Engineer: The target is elongation factor P (EF-P) from Nitrobacteraceae: MKISERYKTTDQVEKATIEERNYTYLYEDQDGFHFMNPETYDQVQVPKDVVGTQAAYLQENMTVKLSMHDTNPVSIALPQRVTLEVVDTEPVTKGQTASSSYKPAVLSNGVRTGVPPHITVGTRIVVMTEDGSYCERAKD

The starting design is a 71-residue minibinder: SLYDETLRRVMAAAPGVPLRAVRTLYNITRERTEKQGRERGLSEGEIRRTIRRTLREIFRAFREKARRLRQ

The two are predicted to dock like this:
């Protein structure tokens, strides 16, 4: 005789369904950042803390991917790279050595980053939206 | 112009929307619709009518959002 078997505890947690959708950035206001689905024209507001420090790289008309739980945006993915203009950096000095390090620069969105020594003010550069790191000169 | 009409309607319905956002929406809508319409072989008249219709839908979306915020 006997049974005795302990009951298993059901540990299942309700799974959240996360969907990823393309949205076009419109503008920022005091409530956060506003986006529009380019196919349905539905607008969604994303709080500033969800966008975080990548907010500096948002540009009008940029397509981002929003991860949605139901109708609520829970995370955002910007394009990996963005083109910005250098608005301040040291001028090029004749006779610089070949081993020169990156020099500080300020970009058109206010981000500070390092650029190669021969980059001048007015140069358009491609940077990573994750951290502002220099990729290359823009091809335009 | 269609841009001016769109601007007036959005600003009246949603005065907190920046002018640059409205201009950008107009330009994107026009460019996207022209590209898609030409790929599908639509006439220039059909493309213009599609742009007008799409901008009206966008204007309605701004108006509806503004109405909800007043609730």
């Amino acid at each position: 005789m006997k049974i005795s078997e302990r009951y298993k505890t059901t540990d299942q947690v309700e799974k959240a369904t996360i969907e990823e959708r393309n949205y076009t950035y419109l503008y920022e206001d005091q409530d956060g950042f506003h986006f529009m689905n380019p196919e349905t024209y539905d607008q969604v507001q994303v709080p500033k803390d969800v966008v975080g420090t990548q907010a500096a790289y948002l540009q009008e008309n940029m397509t981002v991917k929003l991860s949605m739980h139901d109708t609520n945006p829970v995370s955002i993915a910007l394009p990996q790279r963005v083109t910005l203009e250098v608005v301040d950096t040291e001028p090029v000095t004749k006779g610089q050595t070949a081993s020169s390090s990156y020099k500080p620069a300020v970009l058109s969105n206010g981000v500070r980053t390092g650029v190669p020594p021969h980059i001048t003010v007015g140069t358009r550069i491609v940077v990573m939206t994750e951290d502002g790191s220099y990729c290359e000169r823009a091809k335009d | 112009s269609l841009y001016d009409e769109t601007l007036r309607r959005v600003m009246a319905a949603a005065p907190g929307v920046p002018l640059r956002a409205v201009r950008t929406l107009y330009n994107i809508t026009r460019e996207r619709t022209e590209k898609q319409g030409r790929e599908r072989g639509l006439s220039e008249g059909e493309i213009r009518r599609t742009i007008r219709r799409t901008l009206r839908e966008i204007f309605r979306a701004f108006r509806e959002k503004a109405r909800r915020l007043r609730q």

How does it sit?

Analyst: Its second and third helices lie across the target's strands. Binder V17, P18 and A21 meet target Y27, L25 meets target L26 and M36, and T54, E57 and I58 gather around target Y41. All structures and binding outcomes here are computed, not measured.

Engineer: The first variant changes the binder's A to L at position 21 and I to K at position 58, which touch target Y27 and Y41 respectively. Would you expect that to loosen its hold?

Analyst: Yes, the predicted hold loosens, with no reliable pose. Leucine may crowd Y27, or lysine may bring charge into a nonpolar contact. The starting design stays the reference.

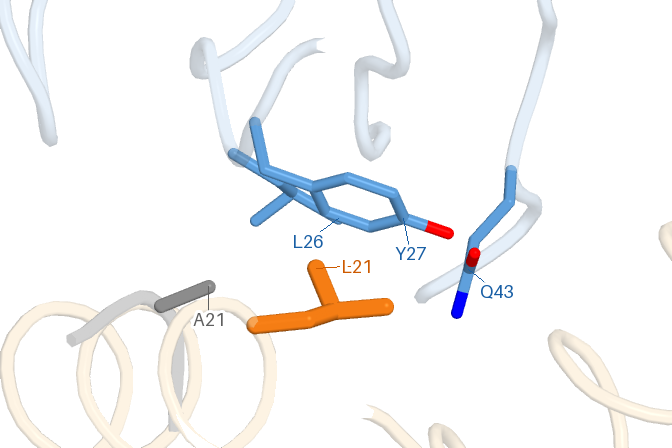
A to L at position 21, laid onto the earlier pose near target L26, Y27 and Q43, with the old side chain gray, the new orange and the target's residues blue. The close-ups each come from a single predicted structure, whose polar contacts are dashed; only those that persist from model to model count as bonds in the text.

Engineer: Take T to Y at position 24 and K to L at position 65. T24 rests on target N61, while K65 hydrogen-bonds to target Y27 and H34. Is predicted binding lower or higher?

Analyst: Lower, and the placement is uncertain. Leucine cannot make those hydrogen bonds, and tyrosine may be too bulky.

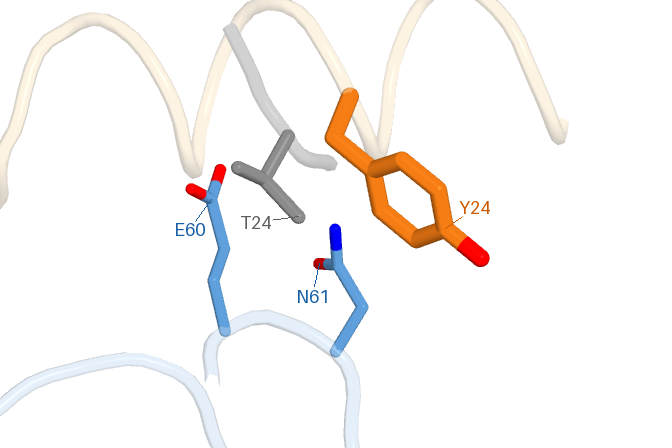
T to Y at position 24, near target E60 and N61.

Engineer: Before I order R to E at position 20, F to Y at position 62 and K to Q at position 65, do they hurt binding? R20 grazes target E60, F62 leans on target Q43, and K65 has those hydrogen bonds.

Analyst: Yes, predicted binding suffers, without a dependable pose. Glutamate might repel E60, though any of the three could be responsible.

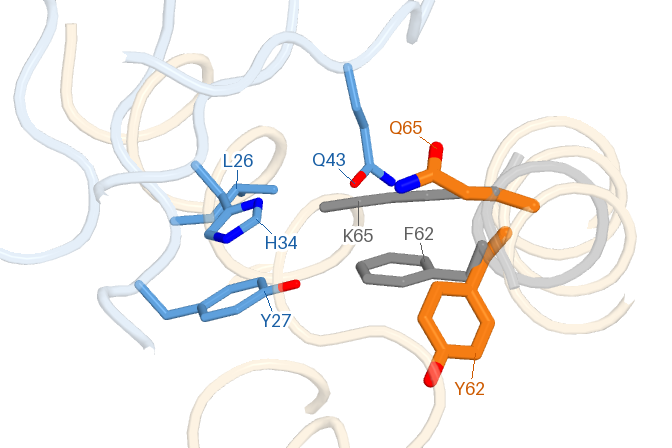
K to Q at position 65 and F to Y at position 62, laid onto the earlier pose near target Y27, H34 and Q43.

Engineer: Would E to D at position 57 and I to F at position 58 loosen the hold? Both old residues touch target Y41.

Analyst: Yes, it is predicted to loosen, and no clear pose emerges. Aspartate shortens one contact, while phenylalanine may overfill the other.

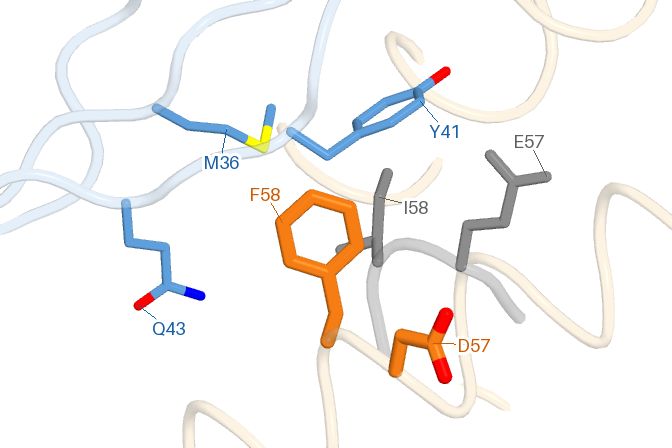
I to F at position 58 and E to D at position 57, near target M36, Y41 and Q43.

Engineer: Is binding lower or higher after E to R at position 57 and F to L at position 62, which contact target Y41 and Q43 respectively?

Analyst: Lower, by prediction. With no trustworthy pose, I cannot separate the charge reversal from the lost ring.

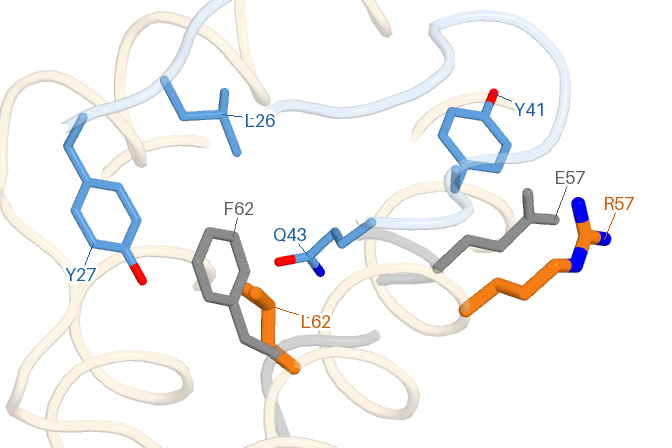
F to L at position 62 and E to R at position 57, near target Y27, Y41 and Q43.

Engineer: Does it hurt to order R to H at position 32 and I to V at position 58? R32 brushes target P38, and I58 sits against target Y41.

Analyst: No, it is predicted to help, and this becomes the reference. H32 meets target E39, V58 keeps Y41, and the pose shifts. Binder A21 and T24 reach target L26, and R23 forms a salt bridge with target E60, while L25, I28 and E57 each lose a contact. Smaller side chains may let the helices settle differently.

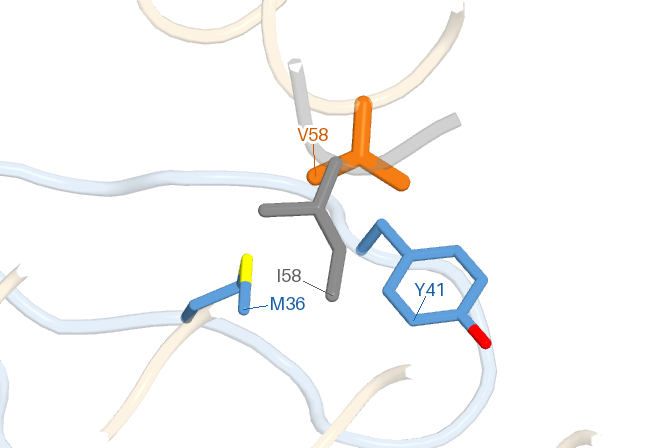
I to V at position 58, near target M36 and Y41.

Engineer: F62 now touches target Y27 and Q43. Would F to L at position 62 alone loosen the hold?

Analyst: No, the predicted hold is about unchanged, so the reference stands. Leucine keeps Y27 but loses Q43, while binder L25 regains target L26 and H32 hydrogen-bonds to the backbone of target E39. The ring seems dispensable here.

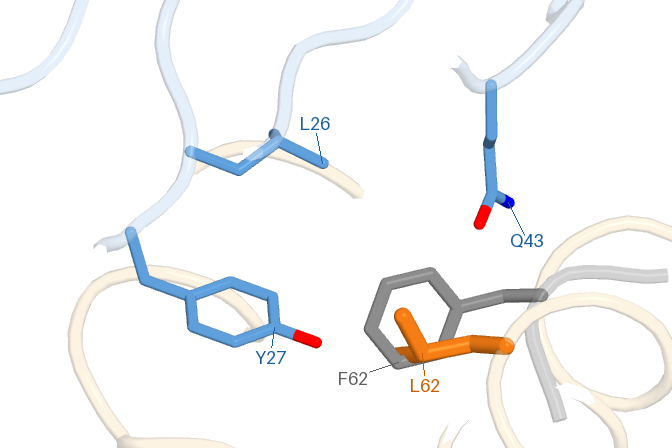
F to L at position 62, near target L26, Y27 and Q43.

Engineer: Lower or higher after P to L at position 18 and R to G at position 20? P18 lies against target Y27, and R20 skims target E60.

Analyst: Predicted binding is lower, with no settled pose. Losing proline and adding glycine could both make this region too flexible.

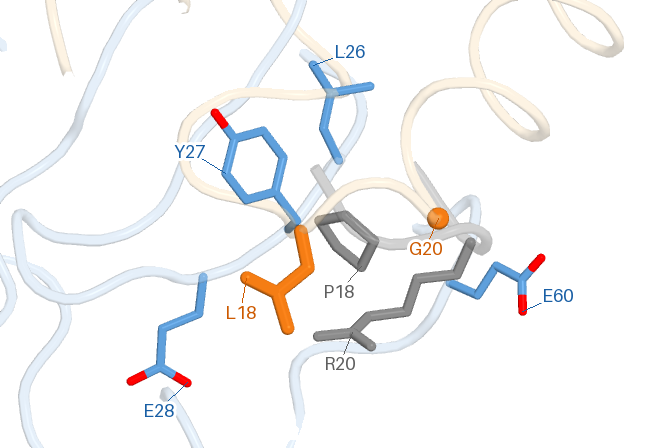
P to L at position 18 and R to G at position 20, laid onto the earlier pose near target Y27 and E60.

Engineer: Would ordering R to Q at position 20 and T to K at position 24 hurt? Besides R20's faint contact, binder T24 touches target L26 and hydrogen-bonds to target N61.

Analyst: Yes, predicted binding suffers badly, and the pose is unresolved. Long, charged lysine may fit poorly beside L26, and glutamine removes a positive charge near E60.

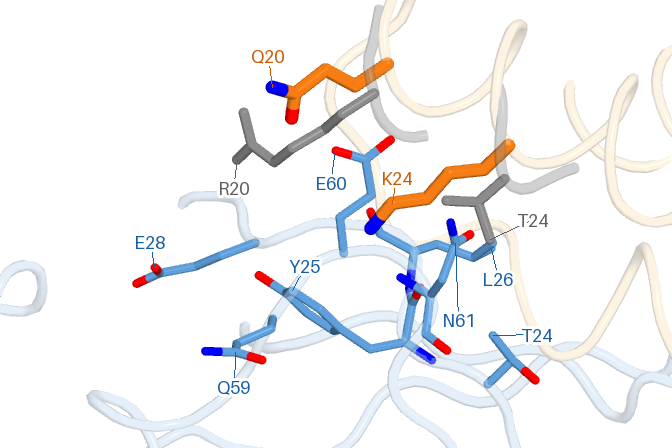
T to K at position 24 and R to Q at position 20, laid onto the earlier pose near target L26, E60 and N61.

Engineer: Would you expect T to V at position 29, which touches target Y41, to loosen the hold?

Analyst: No, the predicted hold tightens greatly, giving a new reference. V29 still meets Y41, and binder R20 now rests on target E60. Valine has threonine's shape with a methyl in place of the hydroxyl, which probably suits the aromatic ring and avoids burying a polar group.

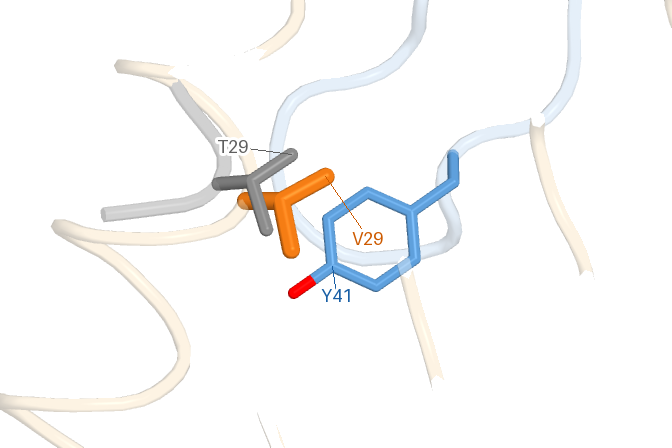
T to V at position 29, beside target Y41.

Engineer: Lower or higher with T to P at position 24, V to F at position 58 and F to N at position 62? The old residues touch target L26 and N61, Y41, and Q43, respectively.

Analyst: Far lower in the prediction, with no credible pose. Proline could disrupt the helix, phenylalanine could crowd Y41, and asparagine gives up nonpolar surface.

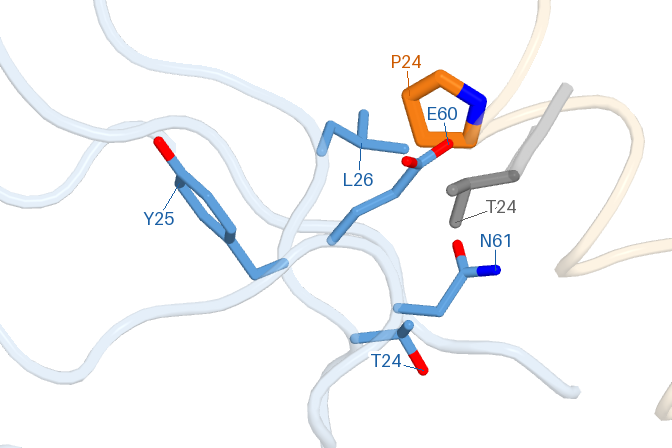
T to P at position 24, near target L26, E60 and N61.

Engineer: Before I order L to P at position 19 and L to A at position 69, do they hurt? L19 has no stable target contact, and L69 only grazes target D31.

Analyst: No, they are predicted to help, and both enter the reference. Neither new residue keeps steady contact, and binder T24 loses its packing on target N61. The contacts don't explain the gain.

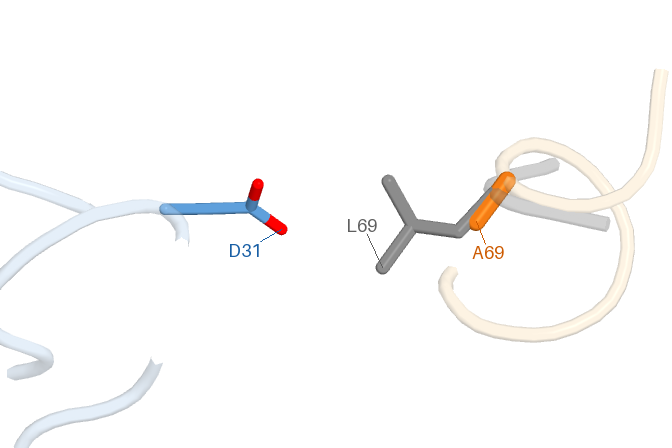
L to A at position 69, near target D31.

Engineer: Would P to M at position 18, A to W at position 21 and V to L at position 58 loosen the hold? P18 touches target Y27, A21 target L26 and Y27, and V58 target Y41.

Analyst: Yes, the predicted hold loosens sharply. W21 keeps both partners and L58 adds target M36, but positions 17 and 18 lose Y27, and binder T24 trades packing on L26 for N61. The added bulk may push the loop away.

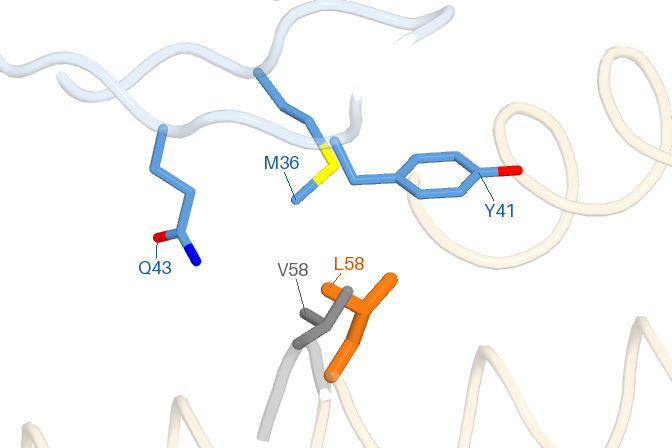
V to L at position 58, near target M36, Y41 and Q43.

Engineer: Lower or higher after T to I at position 24 and T to S at position 33? Binder T24 touches target L26 and hydrogen-bonds to target N61, while T33 hydrogen-bonds to target Y41.

Analyst: Neither; the prediction is essentially the same, so the reference stays. Serine's hydroxyl preserves the bond to Y41, and I24 lies against target L26, E60 and N61.

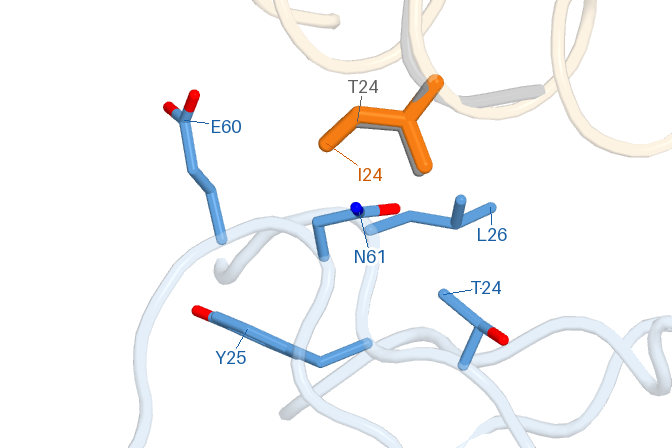
T to I at position 24, near target L26, E60 and N61.

Engineer: And if I order only T to I at position 24, at that same L26 and N61 contact, does it hurt?

Analyst: No, it is predicted to be essentially neutral and isn't kept. Isoleucine makes the same contacts, and its wider packing plausibly offsets the lost hydrogen bond.

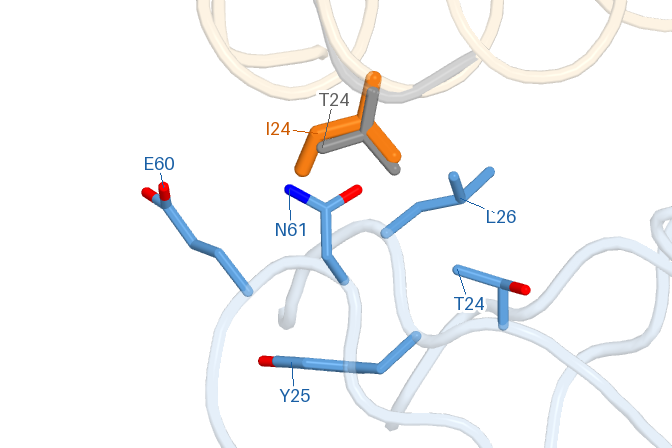
T to I at position 24 alone, near target L26, E60 and N61.

Engineer: Would M to S at position 11, T to I at position 24 and L to A at position 25 loosen the hold? M11 makes no lasting target contact, T24 is as before, and L25 touches target M36.

Analyst: No, it is predicted to tighten, and all three join the reference. S11 still lacks steady contact, I24 packs as before, and A25 keeps M36. Binder F62 gains target L26, and K65 hydrogen-bonds to target Q43. Since isoleucine alone is neutral, the gain probably needs one or both of the other replacements; alanine may let the helices sit closer.

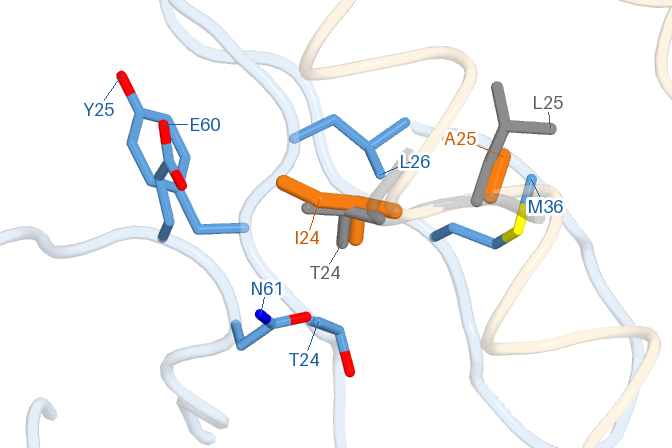
T to I at position 24 and L to A at position 25, near target L26, M36 and N61.

Engineer: Lower or higher after A to T at position 25, which touches target M36?

Analyst: Neither; predicted binding is about the same, and the reference stays. Threonine keeps M36, and binder V58 moves from M36 to target Y41, while T33 loses its hydrogen bond and F62 loses target L26. The site seems to tolerate a little more bulk.

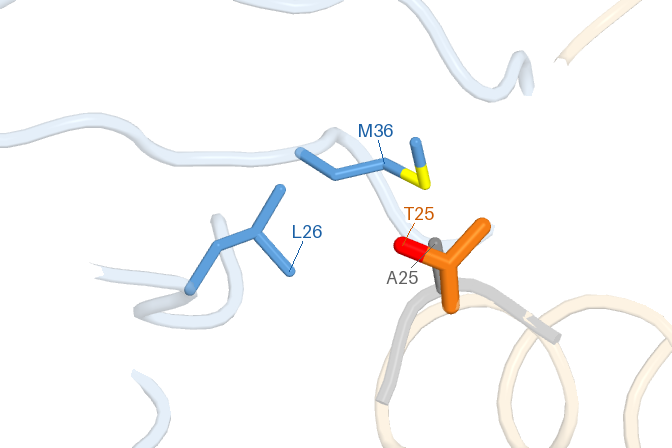
A to T at position 25, near target L26 and M36.

Engineer: Which design is best overall?

Analyst: The current reference, predicted to bind far better than the start, with a confident interface: SLYDETLRRVSAAAPGVPPRAVRIAYNIVREHTEKQGRERGLSEGEIRRTIRRTLREVFRAFREKARRARQ

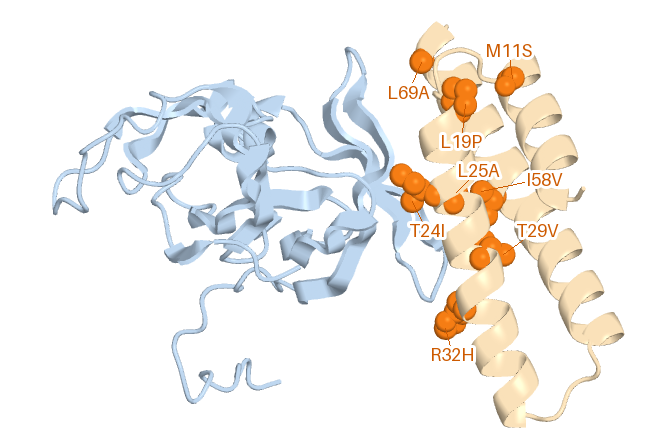
The final complex, with the target pale blue, the binder pale orange and side chains that differ from the start as orange spheres.

Engineer: What does this target want from a binder?

Analyst: The predictions favor compact nonpolar side chains over its strands. The clearest case is valine at binder position 29 against target Y41, surrounded by I28, H32, T54 and a hydroxyl at 33. Binder V17, P18 and A21 cover target Y27, while I28, a small residue at 25 and V58 cover target M36. Near target L26, position 24 accepts threonine or isoleucine, and 62 phenylalanine or, in an earlier reference, leucine. At the edges, binder R20 forms a salt bridge with target E60, and K65 hydrogen-bonds to target H34 and Q43.

The predictions disfavor enlarging 21 or 58, putting tyrosine, lysine or proline at 24, and replacing P18, R20 or K65. Those warnings all come from combined replacements, so each is tentative.